# Reshaping an antibody Fv against the LeuA allosteric domain

The target is the allosteric (dimerisation) domain-containing protein of 2-isopropylmalate synthase LeuA from Pseudomonas.

Target sequence: MHVDGETQHWRGKGKGALEALVAGLPVAVEIMDYNEHAIGSGTTAKAAAYIELRVNGDRAVHGVGIDETITTASFRALFSALNRSLSQAQAKAA

Starting antibody Fv, heavy chain (VH) and light chain (VL): VH: QVQLQQPGADLVRPGVSVKLSCKASGYDFGEFFMNWVKQRPGQGLEWIGMIIPFIEWIRLSQKFKDKATLTVDKSSSTAYMQLSSPTSEDSAVYYCARGAPGGPEFAYWGQGTLVTVSA VL: DIVLTQSPASLTVSLGQRATISCRASKSSIYSRPENFEWYQQKPGQPPKLLIYRVSNLASGIPARFSGSGSRTDFTLTINPVEADDVATYYCQQPDFFIFTFGGGTKLEIK

In silico complex, binder last:
């Protein structure tokens, strides 16, 4: 099964969609690392996405997302990381 | 074509929570920020908060943190905002507005719901 | 949170003249892209309408006599020439880390 070739295309596709979303955000986000993989097998498989990012040059933070679709998983990971950036920013302002 | 439907008016008794609706059509409801904006009679616009429906990610302005609760029903493409413990200060027109994917740029607005909190 | 101060609060101009509306942020938005700044027009009894997005881009259907400029904490909406249809209240908007703030508004009238 040519899962590897399809996996590369799928991962490139996931990263491309994520970078397009990031470009539209009102926050300057630099994606430092992105990984995705399946959890489980068959029709019950889920997608997992892992993101390392920084906002405005602050310390990098990590996010993880799990969903039945890689697009939603990657968005969950993105906003999970952005929540950590928000907490980091609020701590600096205090 | 993008449409945001809001009821025109709602009469509310003090202290009785009210839930405002905004039914969206003509686009993928889950992927766009849905914003809520308050405008008291003769006054300016106040941003309340926003939600990304498919992941239910929420941001609220500090002023409305304990006043407004944002939710969605994805199956009906409807966004909701609940006002807790309404007072006369909450009498206003409330708009829903759709931003760009992942961004501001509120290009589409509902017609607004006039909320009147009876004295 | 960033406070957006619009000036003037009210502006009266003659048809064909130039109107200039300022919006000043209380501080630079350090978590937002510098280009994220919008202008809206609102007529009585209507919802707001997007005029300018990302500082200087005209929204769909907006005539070229509207223009936007600015950077950092100082932004300007210019209407030149002013026409009767421009009687409205104008609002600026800027985000900071997904918190969106509106200016207090500027009411434009024609004498």
């Amino acid at each position: 099964m040519h899962v590897d070739g399809e996996t590369q295309h799928w991962r490139g596709k996931g990263k491309g969609a994520l970078e397009a979303l990031v470009a539209g955000l009102p926050v300057a986000v630099e994606i430092m690392d992105y990984n995705e993989h399946a959890i489980g097998s068959g029709t019950t498989a889920k997608a997992a996405a892992y993101i390392e990012l920084r906002v405005n040059g602050d310390r990098a933070v990590h996010g993880v997302g799990i969903d039945e679709t890689i697009t939603t998983a990657s968005f969950r990971a993105l906003f999970s990381a952005l929540n950590r950036s928000l907490s980091q920013a609020q701590a600096k302002a205090a | 074509q993008v449409q945001l439907q809001q009821p025109g008016a709602d009469l509310v008794r003090p202290g009785v929570s009210v839930k405002l609706s905004c039914k969206a059509s003509g686009y993928d409801f889950g992927e766009f920020f849905m914003n809520w904006v308050k405008q008291r009679p003769g006054q300016g616009l106040e941003w309340i908060g926003m939600i990304i429906p498919f992941i239910e990610w929420i941001r609220l302005s500090q002023k409305f943190k304990d006043k407004a609760t944002l939710t969605v029903d994805k199956s009906s493409s409807t966004a909701y905002m609940q006002l807790s413990s309404p007072t006369s200060e909450d009498s206003a027109v409330y708009y829903c507005a759709r931003g760009a994917p992942g961004g501001p740029e509120f290009a589409y607005w509902g017609q607004g719901t006039l909320v009147t909190v009876s004295a | 949170d960033i406070v957006l101060t619009q000036s003037p609060a009210s502006l009266t101009v003659s048809l064909g003249q130039r109107a200039t509306i300022s919006c000043r942020a209380s501080k630079s938005s350090i978590y937002s892209r510098p280009e994220n700044f919008e202008w809206y027009q609102q007529k009585p009894g209507q919802p707001p309408k997007l005029l300018i997005y990302r500082v200087s881009n005209l929204a769909s259907g907006i005539p070229a006599r509207f223009s936007g400029s600015g950077s950092r904490t100082d932004f300007t909406l210019t209407i030149n020439p002013v026409e009767a249809d421009d009687v409205a209240t104008y609002y600026c908007q800027q985000p900071d880390f997904f918190i969106f703030t509106f200016g207090g508004g500027t009411k434009l009238e024609i004498k």

Everything here, structures and outcomes alike, is computed; no binding has been measured in an assay. Residues are numbered sequentially along each chain shown.

## CDR-L1 and the tip of CDR-H3

The first mutant combines heavy-chain G102->N with light-chain I30->T/Y31->F. In the parent sequence, heavy-chain G102 only grazes the target, near L21, G24, L25 and P26. Light-chain I30 makes a backbone hydrogen bond to the target's N56, while light-chain Y31 packs against V55, N56 and A89 and hydrogen-bonds to D58. The mutant is predicted to bind more weakly, so the parent sequence stays as it is. Heavy-chain N102 gains a backbone-to-backbone hydrogen bond with G24, and light-chain T30 keeps the bond to N56. Light-chain F31 still packs on V55 and A89 but loses D58, as expected without tyrosine's hydroxyl. With three mutations together, none can be blamed alone.

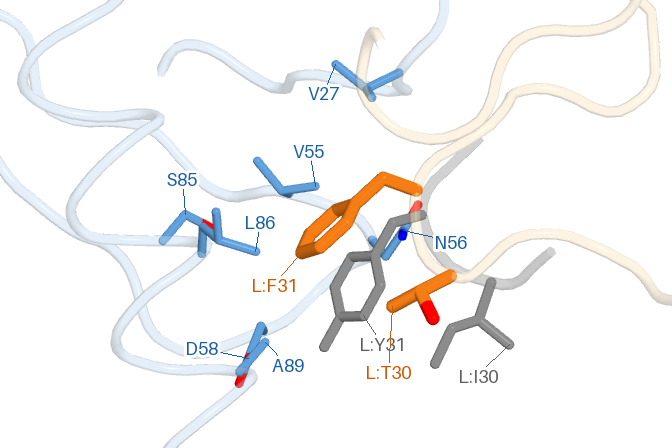
Light-chain Y31->F and I30->T, with old side chains in gray, new ones in orange and target residues, including V55, N56, D58 and A89, in blue. In every panel, a dashed line is a polar contact in that particular model; only those that persist from model to model count as bonds in the text.

Next come heavy-chain R59->A and light-chain I30->L/F100->Y. Heavy-chain R59 packs on the target's L86, light-chain I30 holds its backbone hydrogen bond to N56, and light-chain F100 sits at the fringe of P26. Predicted binding is about the same, and the parent sequence is kept. A59 has no lasting contact, L30 loses the bond and merely skims N56, and Y100 stays at the edge of P26. These contacts are probably minor ones, although opposing effects could also cancel.

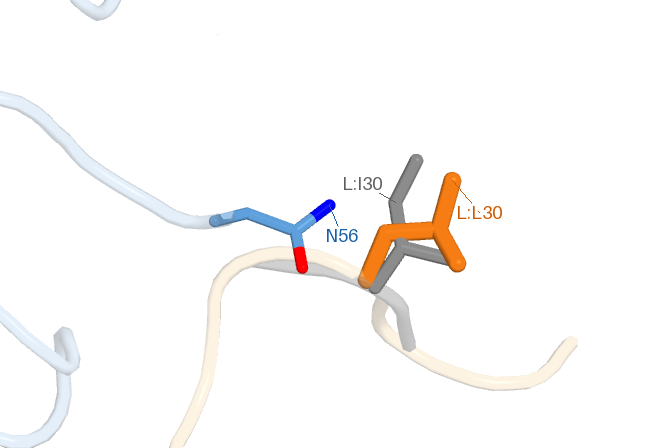
Light-chain I30->L beside the target's N56.

## CDR-H2: the tryptophan at 57

Heavy-chain W57 packs on the target's F79 and N83 and also hydrogen-bonds to N83. Here it is changed alone, W57->A. This mutation is predicted to impair binding severely, and it is not carried forward. The model no longer places residue 57 against the target with any confidence. Alanine offers neither an aromatic surface nor a side-chain hydrogen bond, which is the likely reason.

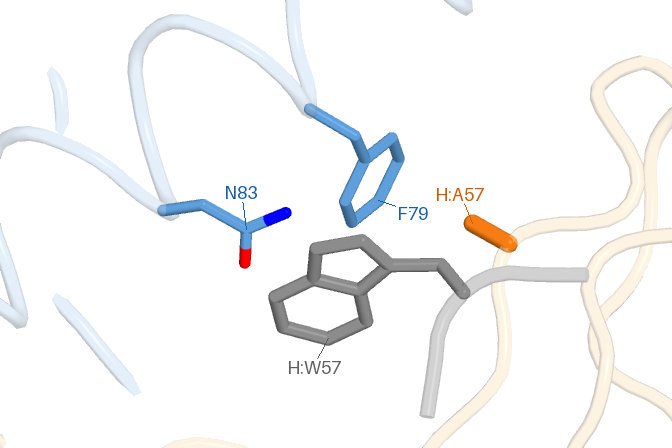
Heavy-chain W57->A, with the target's F79 and N83.

## CDR-L3 position 97 and its neighbor Y31

Light-chain F97 packs on the target's V27, S85, L86 and A89. The single mutation F97->G removes its whole side chain. The mutant is predicted to improve binding, and F97->G enters the parent sequence. G97 only skims P26 and V27, but the pose shifts: heavy-chain I52 now reaches F75, heavy-chain F54 reaches T71, and the backbone bond to N56 passes from light-chain I30 to Y31. Heavy-chain R59 lets go of L86. The smaller residue may leave room for this arrangement.

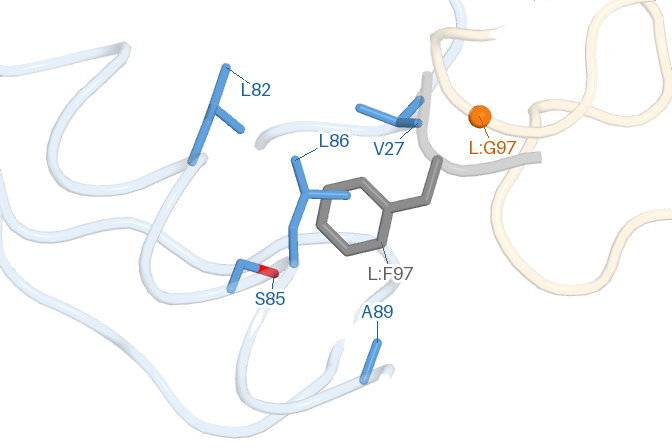
Light-chain F97->G, with the target's V27, L82, S85, L86 and A89.

In this new parent sequence, light-chain Y31 packs on the target's V27, V55, L86 and A89, hydrogen-bonds to S85, and makes its backbone bond to N56. The mutation is Y31->N, on its own. Binding is predicted to be about the same, so the parent sequence does not change. N31 retains only the backbone bond to N56. Elsewhere, heavy-chain W57 gains packing on L86, and light-chain R33 gains a hydrogen bond to the backbone of A23. Tyrosine's many contacts seem to contribute little overall.

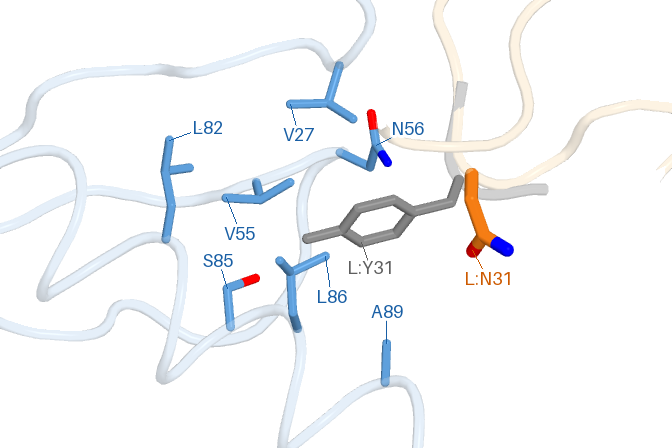
Light-chain Y31->N, with target residues including V27, N56, S85, L86 and A89.

## Back to W57, then the CDR-L1 arginine

Heavy-chain W57, still packed on the target's F79 and N83 and hydrogen-bonded to N83, is now replaced by a small polar residue: W57->S. The mutant is predicted to bind more weakly, and the parent sequence stands. S57 makes no lasting contact. New contacts appear elsewhere, among them light-chain F98 on F79, but they do not make up the difference. Serine is polar yet small, so the missing aromatic bulk is a plausible cause.

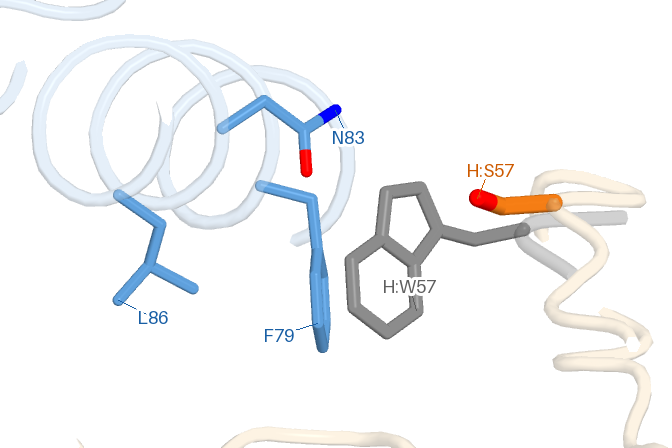
Heavy-chain W57->S, with the target's F79, N83 and L86.

The following mutant joins heavy-chain P101->L with light-chain R33->L/N36->Q. Heavy-chain P101 packs on the target's A20 and L21. The side chain of light-chain R33 hydrogen-bonds to the backbone of V22, L25 and V27; R33 also packs on V27 and A28 and shares a backbone-to-backbone bond with P26. Light-chain N36 lies just within reach of L25 and P26. Predicted binding falls sharply, and all three mutations are dropped. Light-chain L33 loses every one of those hydrogen bonds, as an uncharged, greasy side chain would, and heavy-chain L101 loses its firm packing. Light-chain Q36 does settle on P26. The separate effects remain unresolved.

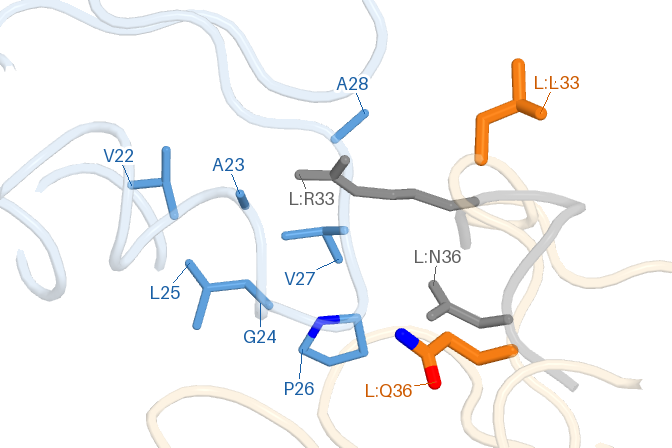
Light-chain R33->L and N36->Q, with the target's V22 to A28.

## Bulk around light-chain 31 and 97

Heavy-chain F32->V is combined with light-chain Y31->W/G97->M. Heavy-chain F32 has no lasting target contact. Light-chain Y31 has the packing and hydrogen bonds described above, and light-chain G97 only brushes P26 and V27. Together the changes are predicted to impair binding, leaving the parent sequence in place. Light-chain W31 packs on V27, V55, S85, L86 and A89 but loses the hydrogen bonds to S85 and N56. Light-chain M97 now packs on L86, A89 and Q90. More contact does not mean better predicted binding here; the added bulk may be unwelcome, though no single mutation is isolated.

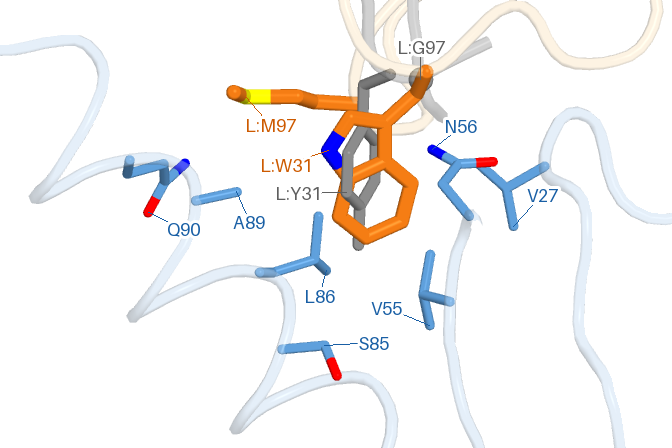
Light-chain Y31->W and G97->M, with target residues including V27, N56, L86, A89 and Q90.

## CDR-H2 position 55 and the CDR-H1 loop

Heavy-chain I55->N/G102->D pairs a CDR-H2 change with one in CDR-H3. I55 packs on the target's F75, R76 and F79, whereas G102 makes only passing contact near L21, G24, L25 and P26. This mutant, too, is predicted to bind more weakly, and neither mutation is kept. N55 holds on to F79 alone, and D102 just grazes A23 and G24. Heavy-chain I52 also loses F75, and heavy-chain F54 loses T71. A polar side chain probably suits the greasy surface of F75 and F79 less well than isoleucine, but G102->D may contribute.

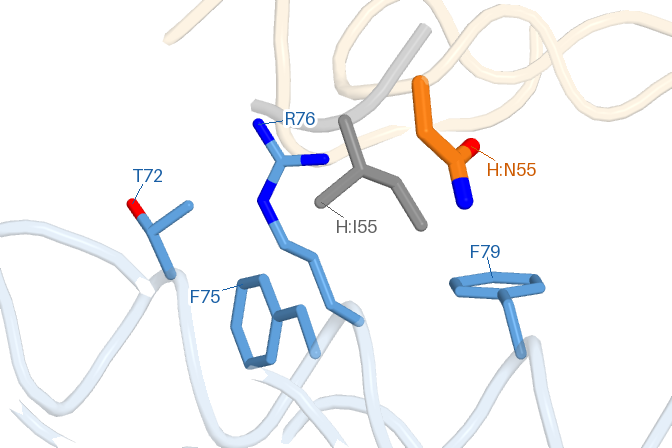
Heavy-chain I55->N, with the target's T72, F75, R76 and F79.

In CDR-H1, the heavy-chain mutations are G30->S/E31->D. G30 sits loosely beside the target's F75, and E31 lies loosely near L21 and F75. The pair is predicted to impair binding severely, so the parent sequence remains. S30 has no lasting contact. D31 turns to the target's W10, packing on it and making a backbone hydrogen bond, while heavy-chain I52 loses F75. The contacts do not show which mutation matters.

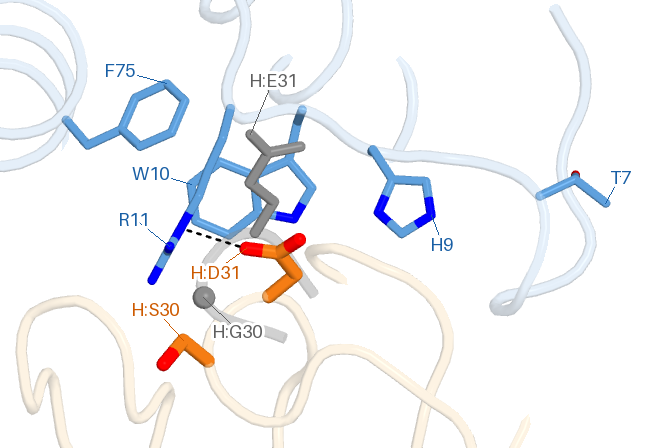
Heavy-chain G30->S and E31->D, with target residues including W10 and F75.

G30->S is then made alone in the heavy chain, where the parent glycine has only its loose approach to F75. Even by itself, it is predicted to weaken binding greatly, and glycine stays. S30 touches nothing steadily, and no other contact change accounts for the size of the drop. An effect on the shape of the loop is possible, since glycine is the most flexible residue, but the model does not establish it.

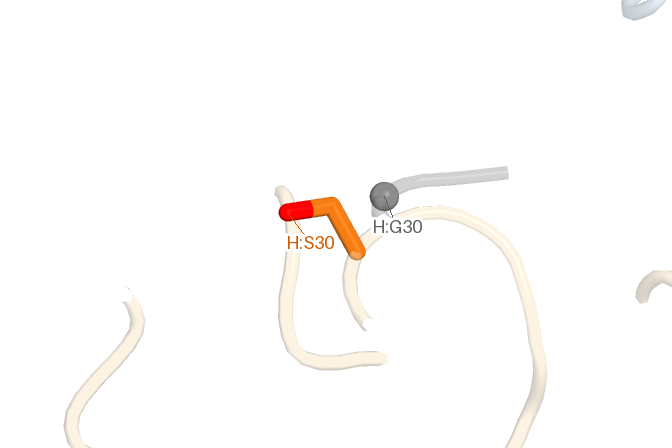
Heavy-chain G30->S, with no target residue close enough to be drawn.

The next mutant carries heavy-chain Y27->I/P101->L and light-chain S32->D. Heavy-chain Y27 has no lasting target contact, P101 packs on the target's A20 and L21, and light-chain S32 skims P26, V27 and N56. The prediction is weaker binding, and the parent sequence is retained. None of the three new residues holds a steady contact. Heavy-chain F33 loses F79, I52 loses F75 and F54 loses T71, despite small gains by light-chain I30 and R33. Loss of the proline's packing may contribute, but the mutations cannot be separated.

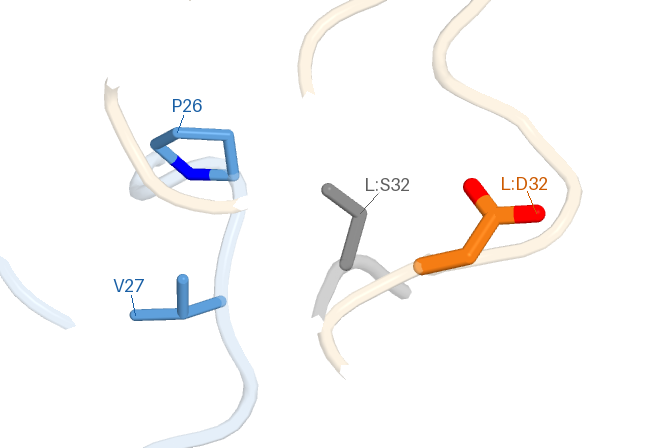
Light-chain S32->D, with the target's P26 and V27.

## CDR-L1 position 31 in new company

Heavy-chain G26->N/Y27->K is joined by light-chain Y31->F. Neither heavy-chain residue touches the target steadily; light-chain Y31 keeps its packing on V27, V55, L86 and A89 and its bonds to S85 and N56. A large loss of binding is predicted, and nothing is carried forward. Light-chain F31 keeps the backbone bond to N56 and packing on A89. N26 and K27 remain without contact, yet heavy-chain F33 moves from F79 to P26 and I52 loses F75. The contacts do not identify the cause.

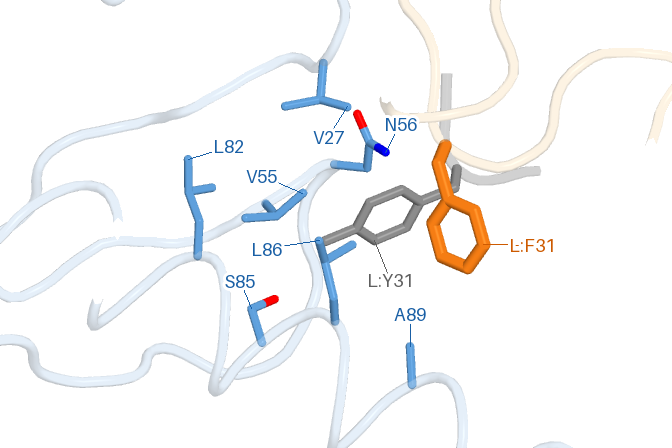
Light-chain Y31->F, with target residues including V27, N56, S85, L86 and A89.

Heavy-chain P104->G is now paired with light-chain Y31->V. P104 packs on the target's P26, and Y31 has the same contacts as before. The mutant is predicted to bind far more weakly than the parent sequence, which stays. G104 has no lasting contact; V31 keeps the N56 backbone bond and packs on L86. Because Y31->N alone changes little, the lost proline packing is the likelier culprit, though valine itself is untested alone.

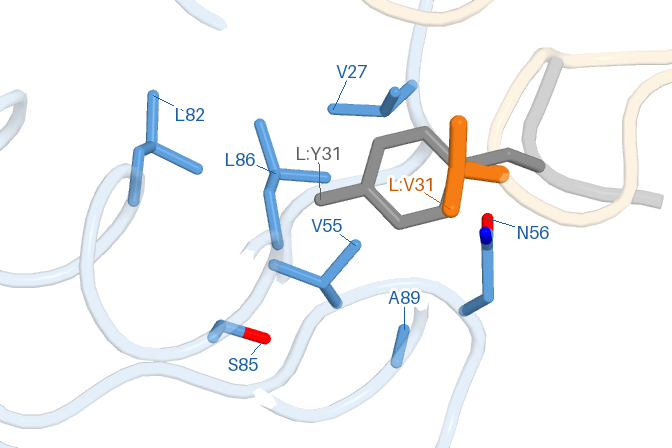
Light-chain Y31->V, with target residues including V27, N56, S85, L86 and A89.

Y31->G, alone in the light chain, removes the side chain that packs on the target's V27, V55, L86 and A89 and bonds to S85. Predicted binding hardly moves, and the parent sequence is unchanged. G31 merely brushes V27 and N56, losing even the backbone bond. Heavy-chain W57 gains L86, and light-chain R33 gains the backbone of A23. As with asparagine, the tyrosine side chain appears dispensable.

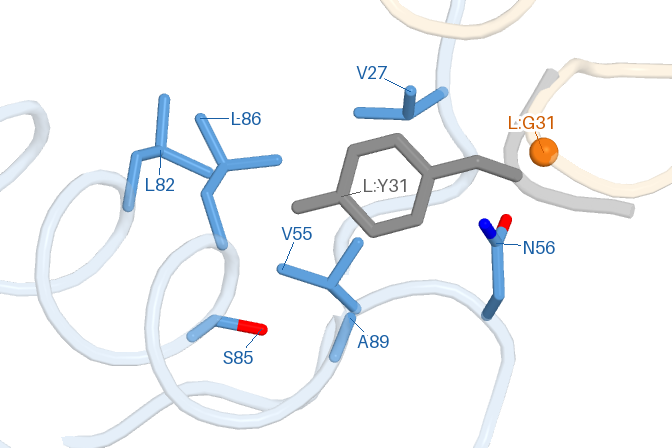
Light-chain Y31->G, with target residues including V27, N56, S85, L86 and A89.

## The target's P26 loop and the CDR-H2 face

Light-chain R33->K/N36->L changes two CDR-L1 positions. R33 hydrogen-bonds through its side chain to the backbone of the target's V22, L25 and V27, pairs backbone-to-backbone with P26, and packs on V27 and A28. N36 only grazes L25 and P26. The pair is predicted to improve binding, and both mutations join the parent sequence. K33 bonds to the backbone of A23 and L25, keeps the backbone pairing with P26, and packs on P26 and V27. L36 now packs on P26. Lysine preserves the positive charge, and leucine offers a greasy surface to proline; how much each adds is unknown.

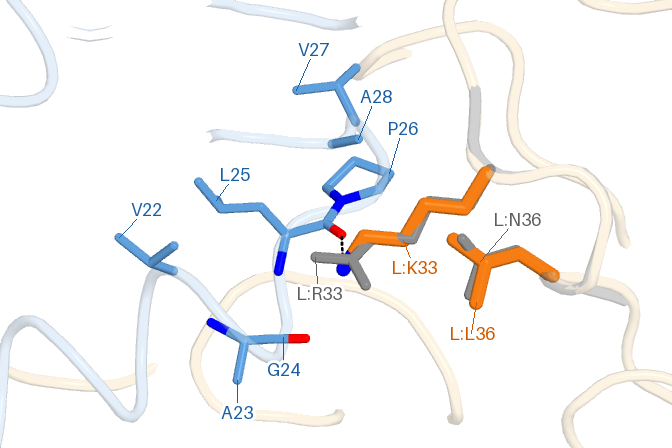
Light-chain R33->K and N36->L, with the target's V22 to A28.

Heavy-chain I52->L/F54->Q is combined with light-chain Y31->T. Heavy-chain I52 packs on the target's L21, F75 and F79, and F54 on T71, T72 and F75. Light-chain Y31 now packs on V27 and A89 and makes its backbone bond to N56. This combination is predicted to bind more tightly, and all three mutations are carried forward. L52 keeps the same three partners. Q54 packs on T72 and F75 and hydrogen-bonds to T72, a polar match that phenylalanine cannot offer. T31 keeps only the backbone bond. The gain cannot be divided among the three.

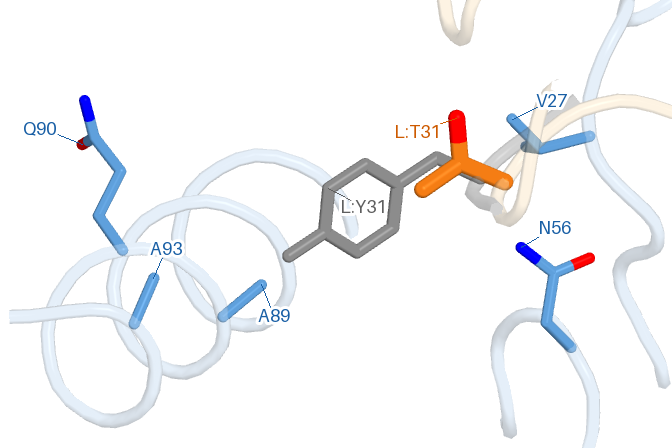
Light-chain Y31->T, with target residues including V27, N56 and A89.

## The final interface

The last parent sequence is the best of the run, and its predicted binding is far better than that of the starting antibody. It carries heavy-chain I52->L/F54->Q and light-chain Y31->T/R33->K/N36->L/F97->G.

Final antibody Fv: VH: QVQLQQPGADLVRPGVSVKLSCKASGYDFGEFFMNWVKQRPGQGLEWIGMILPQIEWIRLSQKFKDKATLTVDKSSSTAYMQLSSPTSEDSAVYYCARGAPGGPEFAYWGQGTLVTVSA VL: DIVLTQSPASLTVSLGQRATISCRASKSSITSKPELFEWYQQKPGQPPKLLIYRVSNLASGIPARFSGSGSRTDFTLTINPVEADDVATYYCQQPDGFIFTFGGGTKLEIK

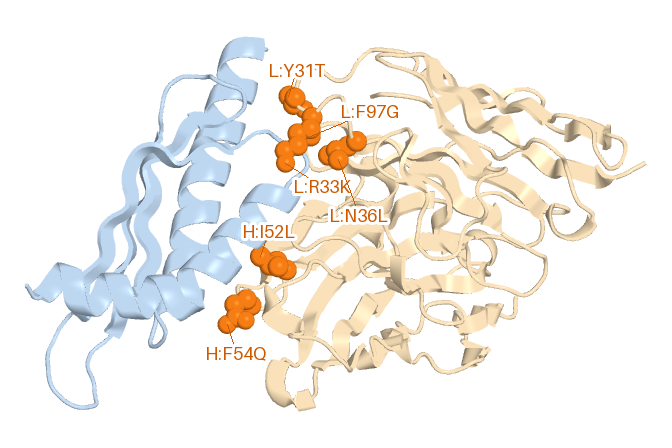
The whole final complex, with the target pale blue, the binder pale orange and the side chains that differ from the start shown as orange spheres.

## What this target wants from a binder

The predictions favor a greasy heavy-chain face against the target's L21, F75 and F79. W57 is the clearest requirement: alanine and serine each fail alone, so a large aromatic that can also hydrogen-bond to N83 looks best. Leucine at 52 and isoleucine at 55 suit the same surface, and glutamine at 54 can pair with T72, though these positions were never tested alone. Heavy-chain G30 should stay glycine rather than serine, for reasons the contacts leave open. P101 and P104 are worth keeping, with less certainty.

Around the target's P26, the light chain does well with a positively charged, hydrogen-bonding residue at 33 and a greasy one at 36. Leucine at 33 appears only in a failing combination, so the warning against it is tentative.

Position 97 favors glycine over phenylalanine, and methionine gives no sign of helping. At 31, a large side chain is unnecessary: asparagine and glycine are neutral alone, and threonine belongs to the best design. The broader lesson is to avoid filling this edge for the sake of contact, and to protect W57 and the P26 loop contacts first.